# Reshaping a minibinder against KdsC

Our target was KdsC, a 3-deoxy-D-manno-octulosonate 8-phosphate phosphatase from Pseudomonadota. The site was a helical stretch and the loop following it.

Target sequence: MIRKTEKEKLKKKIKPISWMFFDVDGVLTDGSLYYGPNGETLKRFNALDGHGIKLLFSHGVKVGLISGRDHPSTRVRADELGIKNLMMGTENKVKAFNKWAFDHSIDPKLCGHMGDDLPDAALFKKVGFSASVPNAPENIKLAADYVSEKAGGKGAVREIVELILKVKKEYA

We began with this 63-residue minibinder: NVREEIEREIERARRLLEEYPDDPEIRAQLYNLKYARDNLSGEEIARVLARARERLEEVLREL

Here is the predicted structure of the unmutated complex.
């Protein structure tokens, strides 16, 4: 349970964000990797998360993905949802993000990031709002500003979308 | 030299942000200047510096 003062600090972090970035594996998915003889074959996404991402766009919050993997199913899903800003196959999420922010003239403090592993925790220090999932390691969850109640691949992204939009509506 | 100029512009942008703390353009240019100082060289720093000066003057004219 978040104390009232900590809830107000969280709202102040969320209010100014204009971009939200998501990790893929363990956030948009449950972290399962489905392998065949030629490598990863497919990913399982959640429909509620997809609708949530469309809600962000409709409220003027832009969305991107940052992943250490570059699987075709992610690109197909991103295209379906209208997500055009993809940082796929990166070994260093912070470096990729810092360059992206420079290229787009966006202050990282106006961005959020949701992730579940060590590369994401490094990025939490750069962004203005950080979120994680209950299925993440404890040290990652402790580094995030907010941990969703729903697990990755099971509506966690939809929950974060609803939190963001609730906060922005309160300040509108 | 360009490195002295970019440090001065970073400080100018920082002072402007103190006056206008929620302006997204001032925030963006401060970030870009710091990124260029730390990651770029020579002509690239000069281009970022020129762009930042231009954008910050546009912000100030509209205030």
């Amino acid at each position: 349970m978040i104390r009232k003062t900590e809830k107000e600090k969280l709202k102040k972090k969320i209010k100014p964000i204009s971009w939200m970035f998501f990790d893929v594996d363990g956030v948009l998915t449950d972290g399962s990797l489905y392998y065949g003889p030629n490598g990863e074959t497919l990913k399982r996404f959640n429909a509620l998360d997809g609708h949530g991402i469309k809600l962000l766009f409709s409220h003027g919050v832009k969305v991107g993905l940052i992943s250490g993997r570059d699987h075709p199913s992610t690109r197909v899903r991103a295209d379906e949802l209208g997500i055009k800003n993809l940082m796929m196959g990166t070994e260093n999420k912070v470096k990729a993000f810092n360059k992206w922010a420079f290229d787009h003239s966006i202050d990282p403090k106006l961005c959020g990031h949701m992730g579940d592993d060590l590369p994401d925790a490094a990025l939490f220090k750069k962004v203005g709002f950080s979120a994680s999932v209950p299925n993440a390691p404890e040290n990652i969850k402790l580094a995030a500003d907010y941990v969703s109640e729903k697990a990755g691949g099971k509506g966690a992204v939809r929950e974060i979308v609803e939190l963001i939009l609730k906060v922005k509506k309160e300040y509108a | 030299n360009v490195r002295e100029e970019i440090e001065r512009e970073i400080e100018r942008a920082r002072r402007l942000l103190e006056e206008y703390p929620d302006d997204p353009e001032i925030r963006a240019q401060l970030y870009n200047l710091k990124y260029a100082r730390d990651n770029l060289s020579g002509e690239e720093i000069a281009r970022v510096l020129a762009r930042a000066r231009e954008r910050l003057e546009e912000v100030l004219r509209e205030l």

Every structure and outcome here was computed, and none was measured.

The target's helix offered Asn98, Lys99, Ala101 and Phe102, and its loop ran from Ser105 to Leu110. The binder faced them mainly with its second helix. Throughout, mutations are in the binder, and residues numbered 98 and above are the target's. Each design was made from the current lead, initially the starting sequence, and compared with it.

## 1. p.Arg27Leu + p.Tyr35Ile

Arg27 formed a salt bridge with Asp107 and touched Leu110, while Tyr35 lay against Asn98, Lys99 and Phe102. With both replaced, the prediction was that the binder may well bind far less avidly. No reliable pose emerged. Losing a charge pair and an aromatic ring together was plausibly too costly.

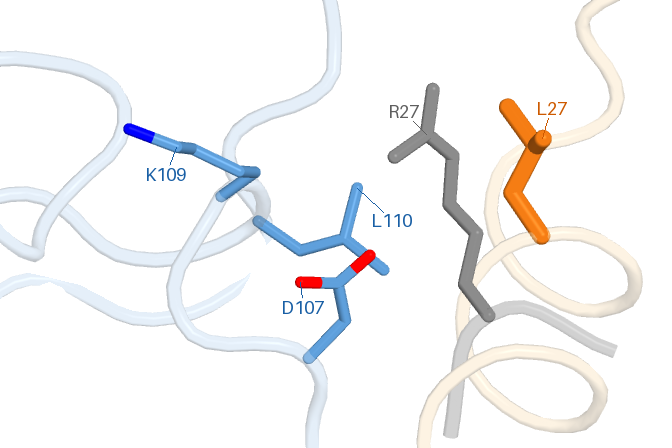
Here is p.Arg27Leu near Asp107, Lys109 and Leu110, with the old side chain gray, the new one orange and target residues blue. Each close-up shows one of several predicted models, with close polar atoms joined by dashes; the description keeps to bonds found in a majority of the models.

## 2. p.Tyr35Gln + p.Leu40Phe

Tyr35 and Leu40, a binder loop residue, both touched Phe102. Once these mutations were made, the binder was expected to bind much worse. Its position became uncertain. Glutamine may have covered Phe102 poorly, or the new ring may have crowded it.

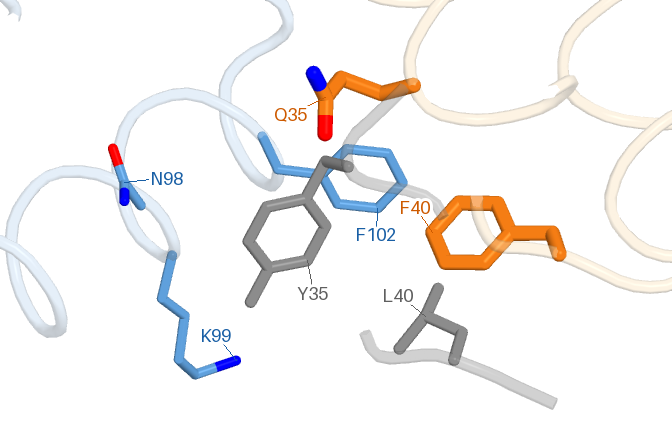
We see p.Tyr35Gln + p.Leu40Phe beside Asn98, Lys99 and Phe102.

## 3. p.Arg27His + p.Asn32Tyr

Arg27 paired with Asp107, and Asn32 touched Phe102 and hydrogen-bonded to Ser105. When this pair was applied, predicted binding went down steeply. There was no dependable complex to inspect, but histidine, shorter and mostly neutral, would be a poor substitute in a salt bridge.

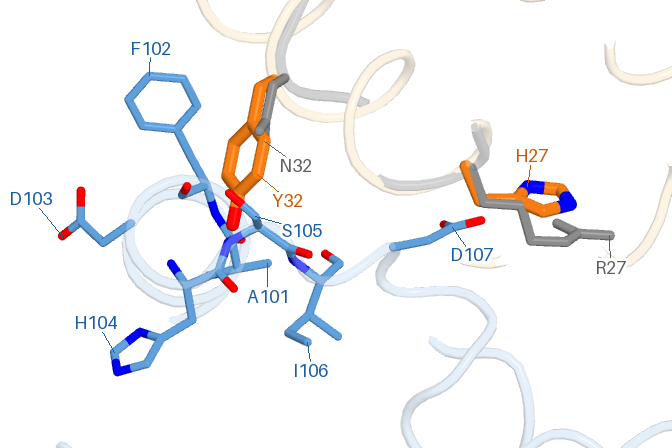
Overlaid on the earlier pose, p.Arg27His + p.Asn32Tyr appears with Phe102, Ser105 and Asp107.

## 4. p.Arg27Leu + p.Tyr31His

Alongside Arg27, this design changed Tyr31, which hydrogen-bonded to the Asn98 backbone and rested against Ala101, Phe102 and Pro108. The modelled complex held far less tightly than the current lead. Its geometry was unresolved. Leucine could not pair with Asp107, and histidine probably suited the nonpolar patch less well.

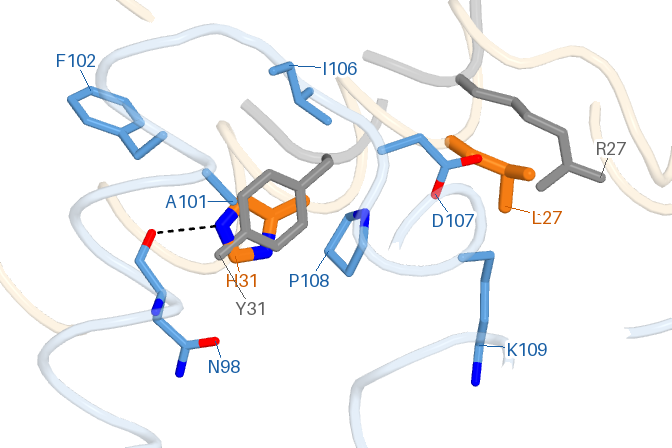
This view shows p.Arg27Leu + p.Tyr31His near Asn98, Phe102, Asp107 and Pro108.

## 5. p.Arg27Val + p.Leu40Tyr

Arg27 reached Asp107 and Leu110, and Leu40 leaned on Phe102. For this binder, the two mutations greatly hindered predicted binding. No trustworthy arrangement was found. The missing charge was again a suspect, though extra bulk at position 40 could also have mattered.

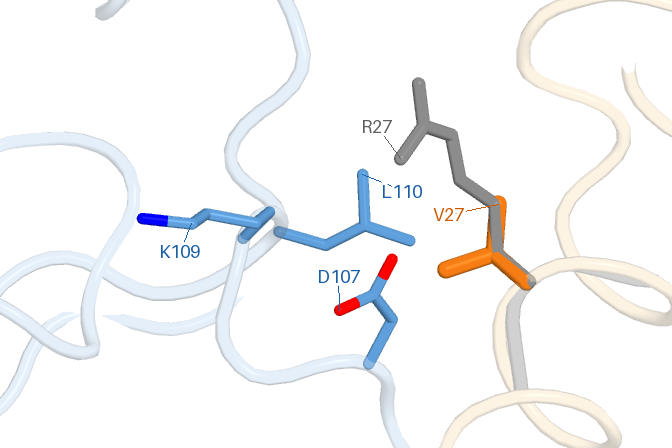
Laid onto the earlier pose, p.Arg27Val is drawn with Asp107, Lys109 and Leu110.

## 6. p.Ala28Ser + p.Asn32Glu

Ala28 and Asn32 both met Ser105, and Asn32 also touched Phe102. The variant was computed to be a much worse binder than the current lead. It lacked a convincing pose. Perhaps a negative charge was unwelcome near a loop carrying Asp107, although the serine's effect could not be separated.

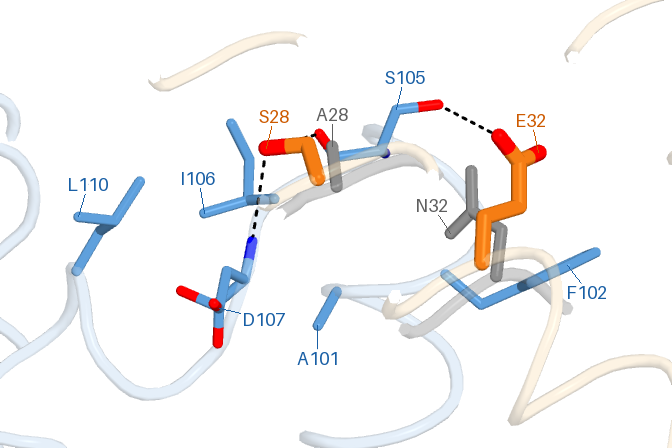
Here p.Ala28Ser + p.Asn32Glu is shown with Phe102, Ser105 and Asp107.

## 7. p.Tyr31His + p.Asn32His

Tyr31 and Asn32 both contacted Phe102, and hydrogen-bonded to Asn98 and Ser105 respectively. With two histidines, the model suggested far less avid binding. The binder could not be placed with confidence. A smaller, more polar ring at position 31 may have left Ala101 and Pro108 poorly covered.

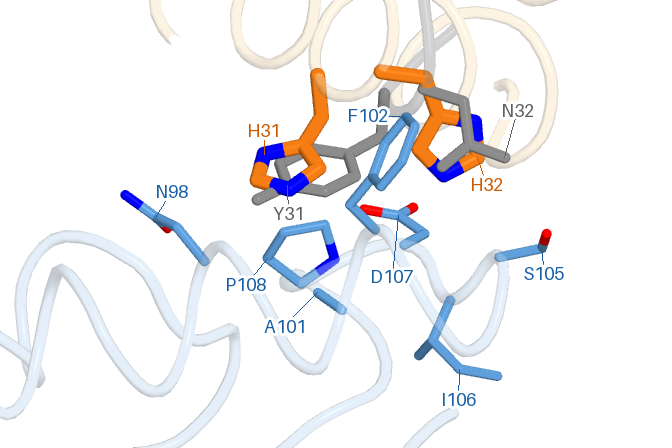
The view places p.Tyr31His + p.Asn32His among Asn98, Phe102, Ser105 and Pro108.

## 8. p.Tyr31Phe + p.Asn32Tyr

The same neighbours, with their bonds to Asn98 and Ser105, now received different rings. So changed, the binder was predicted to bind about equally well, and the lead stayed.

Phe31 lost the hydrogen bond but touched Asn98, Ala101, Phe102 and Pro108. Tyr32 met Phe102 and bonded to the Ser105 backbone. Arg27 traded Leu110 for Lys109, and Ala28 left Ser105. Apparently the hydroxyl at position 31 was dispensable here, and the tolerance of Tyr32 cast suspicion on His27 in design 3.

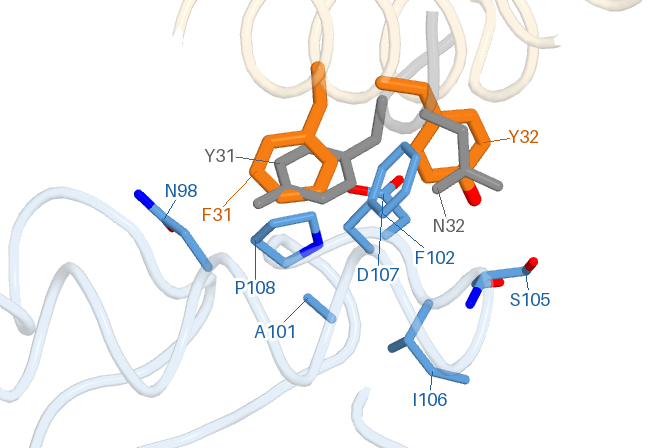
We see p.Tyr31Phe + p.Asn32Tyr with Asn98, Ala101, Phe102, Ser105 and Pro108.

## 9. p.Asn32Lys + p.Glu57Ala

Asn32 touched Phe102 and bonded to Ser105, whereas Glu57, on the third helix, had no steady target contact. With these applied, predicted binding went up, and this became the current lead.

Lys32 kept both interactions and also lay against Ser105, as suits a long hydrocarbon stem with a polar tip. Ala57 stayed out of contact. Both mutations made the binder less negative, so either might have contributed.

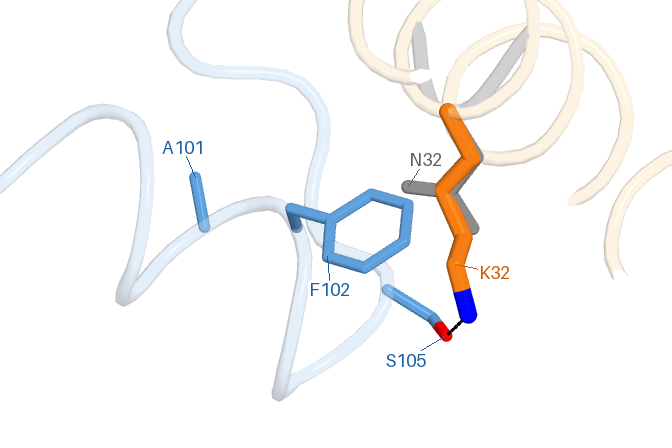
Here is p.Asn32Lys beside Ala101, Phe102 and Ser105.

## 10. p.Tyr31Phe + p.Lys32Glu

In the new lead, Tyr31 hydrogen-bonded to both the backbone and side chain of Asn98, and Lys32 engaged Phe102 and Ser105. The variant's complex was computed to hold far less tightly.

Phe31 kept its packing without those bonds, and Glu32 kept lysine's contacts. Arg27 lost Leu110 and Ala28 lost Ser105, but design 8 had tolerated similar losses. Contacts therefore explained little, and the charge reversal was the likelier cause, consistent with design 6.

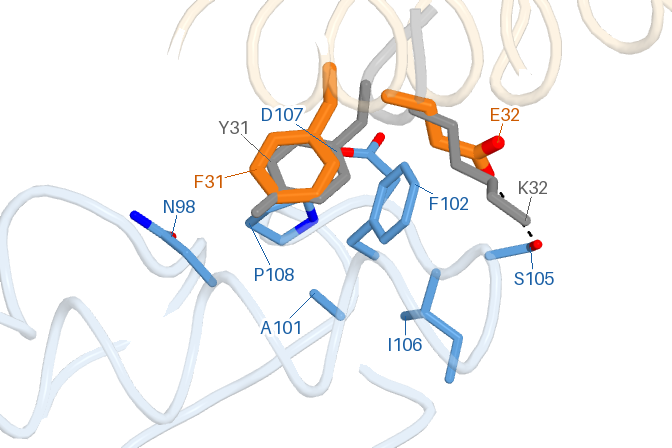
This close-up shows p.Tyr31Phe + p.Lys32Glu near Asn98, Phe102, Ser105 and Asp107.

## 11. p.Arg27Lys + p.Tyr35Gln

Arg27 held Asp107, and Tyr35 covered Asn98, Lys99 and Phe102. This pair severely hindered modelled binding. No credible pose remained, despite the preserved charge. Arginine's forked tip may have mattered, or losing the tyrosine may have been enough.

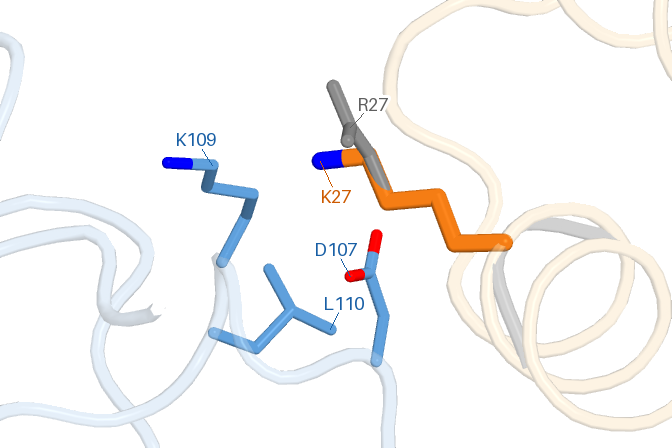
Superimposed on the earlier pose, p.Arg27Lys appears with Asp107, Lys109 and Leu110.

## 12. p.Tyr31Glu + p.Tyr35Leu

Together, these tyrosines spanned the target from Asn98 to Pro108. The variant was predicted to be a far worse binder than the current lead. Its placement was unreliable. Both rings beside Phe102 were gone, and a carboxylate probably suited that nonpolar surface badly.

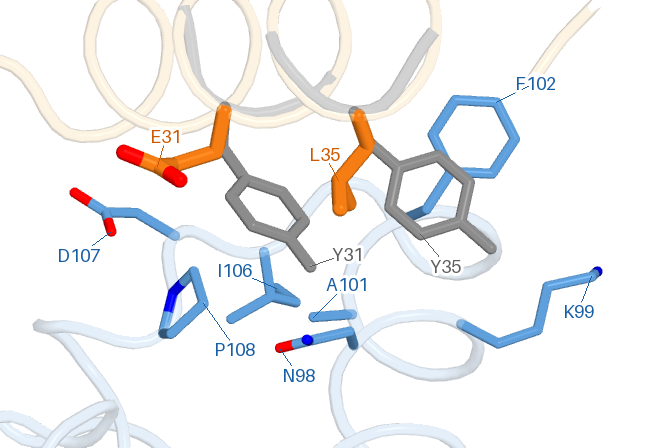
On the earlier pose, p.Tyr31Glu + p.Tyr35Leu is drawn with Asn98, Lys99, Phe102 and Pro108.

## 13. p.Pro24His + p.Tyr31Leu

Pro24 only grazed Leu110, while Tyr31 engaged Asn98, Ala101, Phe102 and Pro108. With these mutations, the binder was expected to bind much as before, and the lead stayed.

Leu31 retained only Pro108, but His24 hydrogen-bonded to Asp107 and touched Leu110. Ala28 moved from Ser105 to Asp107, and Arg27 released Leu110. New contacts with the loop may have offset those lost on the helix.

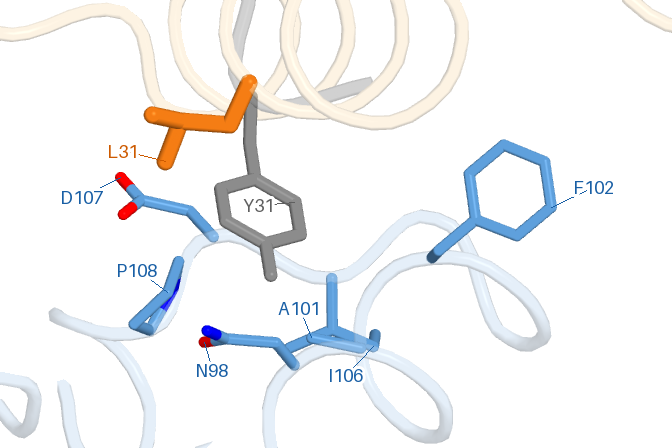
Here p.Tyr31Leu is shown with Asn98, Ala101, Phe102 and Pro108.

## 14. p.Lys32Met + p.Tyr35Phe

Lys32 bonded to Ser105, and Tyr35 rested on Asn98, Lys99 and Phe102. After these mutations, the binder was predicted to bind much worse. It had no well-defined pose. Both side chains roughly kept their shapes, suggesting that the lysine's amine, the tyrosine's hydroxyl or both mattered.

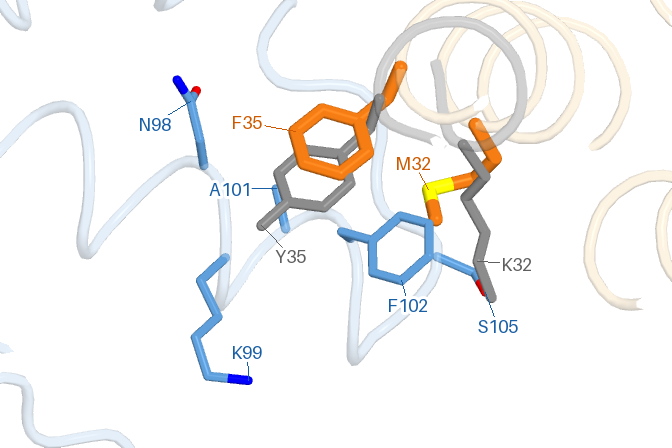
We see p.Lys32Met + p.Tyr35Phe near Asn98, Lys99, Phe102 and Ser105.

## 15. p.Ala28Asn + p.Tyr31Trp

Ala28 touched only Ser105, and Tyr31 stretched between Asn98 and Pro108. When both were enlarged, computed binding went down.

Asn28 added Ile106 and a hydrogen bond to the Asp107 backbone. Trp31 also reached Ile106 and Asp107, but left Asn98. Meanwhile Arg27 lost Asp107, salt bridge included, and Tyr35 lost Asn98. The larger side chains seemed to have displaced more valuable interactions than they created.

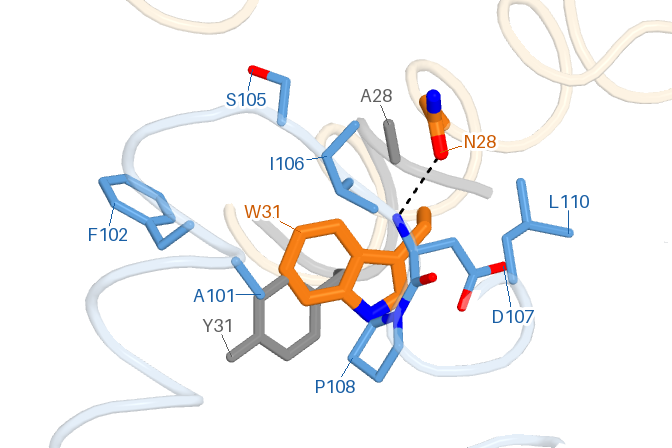
This view shows p.Ala28Asn + p.Tyr31Trp with Phe102, Ser105, Ile106, Asp107 and Pro108.

## 16. p.Ala28Leu + p.Tyr31Phe

Again the starting points were Ala28 against Ser105 and Tyr31 bonded to Asn98. The predicted complex held more tightly, and this design became the current lead.

Leu28 spread across Ser105, Ile106 and Asp107, while Phe31 preserved the ring's packing without the hydrogen bonds. Arg27 kept its salt bridge and exchanged Leu110 for Lys109. Lys32 lay less closely against Ser105 but still bonded to it. Fuller coverage of the loop by leucine was a plausible reason, though neither mutation was tested alone.

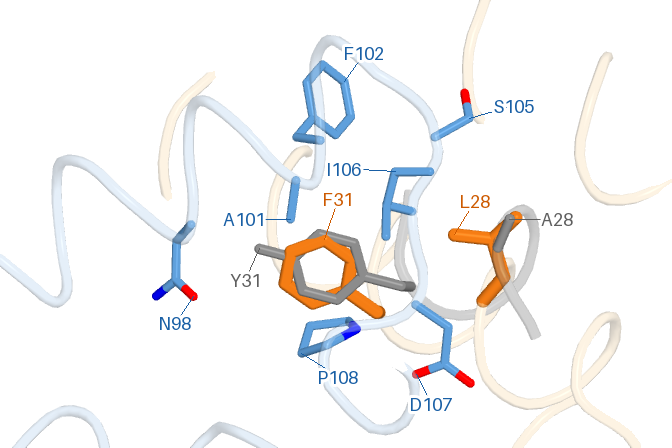
Here is p.Ala28Leu + p.Tyr31Phe beside Phe102, Ser105, Ile106, Asp107 and Pro108.

## 17. p.Lys32Tyr + p.Tyr35Ala

Lys32 met Phe102 and Ser105, and Tyr35 lay along Asn98, Lys99 and Phe102. These mutations strongly hindered predicted binding. No secure pose was obtained. Since Tyr32 had been tolerated in design 8, albeit in another background, cutting Tyr35 back to a methyl group was the stronger suspect.

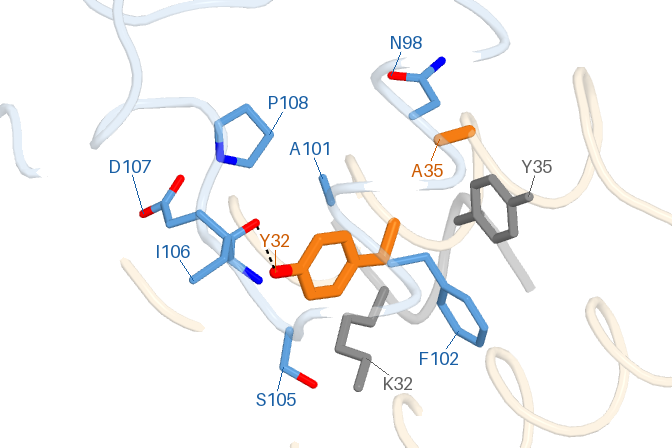
The view places p.Lys32Tyr + p.Tyr35Ala near Asn98, Phe102 and Ser105.

## 18. p.Pro24Ser + p.Ala52Val

Pro24 now brushed Asp107, and Ala52, on the third helix, made no lasting target contact. The variant was modelled as a better binder and became the current lead.

Ser24 lightly touched Asp107 and Leu110, Val52 remained out of contact, and Lys32 settled back against Ser105. These small changes did not clearly explain the gain. Removing proline might have let the second helix adjust.

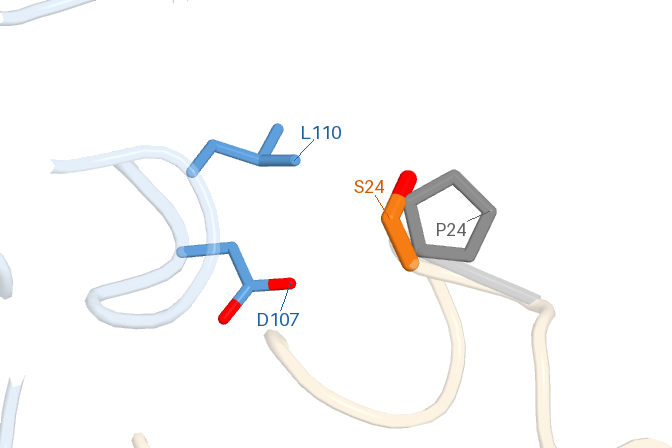
We see p.Pro24Ser with Asp107 and Leu110.

## 19. p.Glu11Ala + p.Val52Ala

Neither Glu11, on the first helix, nor Val52 had a steady target contact. With both changed, the prediction was for about equally avid binding, so the lead stayed.

Neither alanine reached the target, and Lys32 lost some contact with Ser105. Restoring Ala52 at no evident cost hinted that Ser24 explained the previous gain, although Ala11 could have masked a loss.

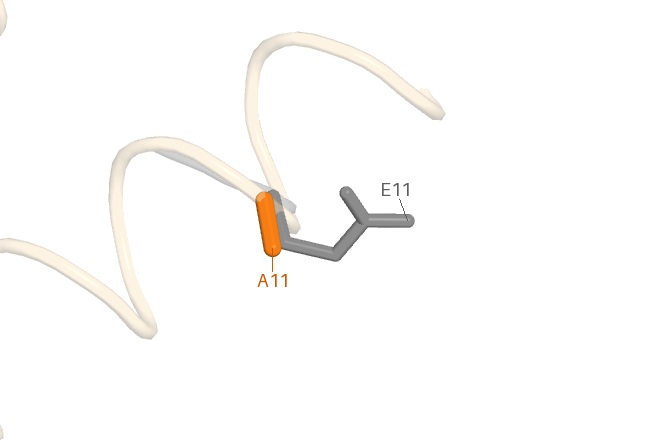
Here is p.Glu11Ala, with no target residue close enough to draw.

## What the target wanted

The best was design 18, which carried p.Pro24Ser + p.Ala28Leu + p.Tyr31Phe + p.Asn32Lys + p.Ala52Val + p.Glu57Ala. It was predicted to bind far better than the start, with a confidently modelled interface.

Final sequence: NVREEIEREIERARRLLEEYPDDSEIRLQLFKLKYARDNLSGEEIARVLARVRERLAEVLREL

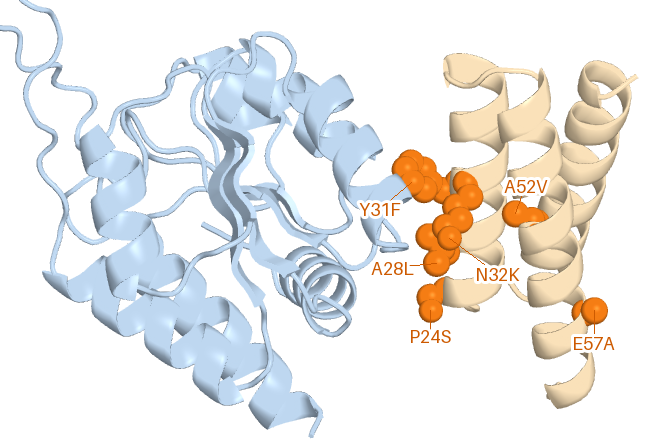
The whole final complex shows the target in pale blue, the binder in pale orange and side chains differing from the start as orange spheres.

The predictions favored surrounding the target's Phe102 with the binder's Phe31, Lys32, Tyr35, Leu40 and Val48, while securing the neighbouring loop. For that loop, they favored arginine at 27 to pair with Asp107, leucine at 28 to cover Ser105 through Asp107, and lysine at 32 to bond with Ser105. Position 31 did best with a phenyl ring across Ala101, Phe102 and Pro108, and position 35 with tyrosine. At the edge, position 24 accepted polar side chains.

The predictions argued against replacing Arg27 or Tyr35, even conservatively. They also disfavored glutamate at 31 or 32, histidine at 31, aromatic rings at 40, and bulk that displaced the salt bridge. Because every design changed two residues, these remained inferences about individual positions, and real binding was untested.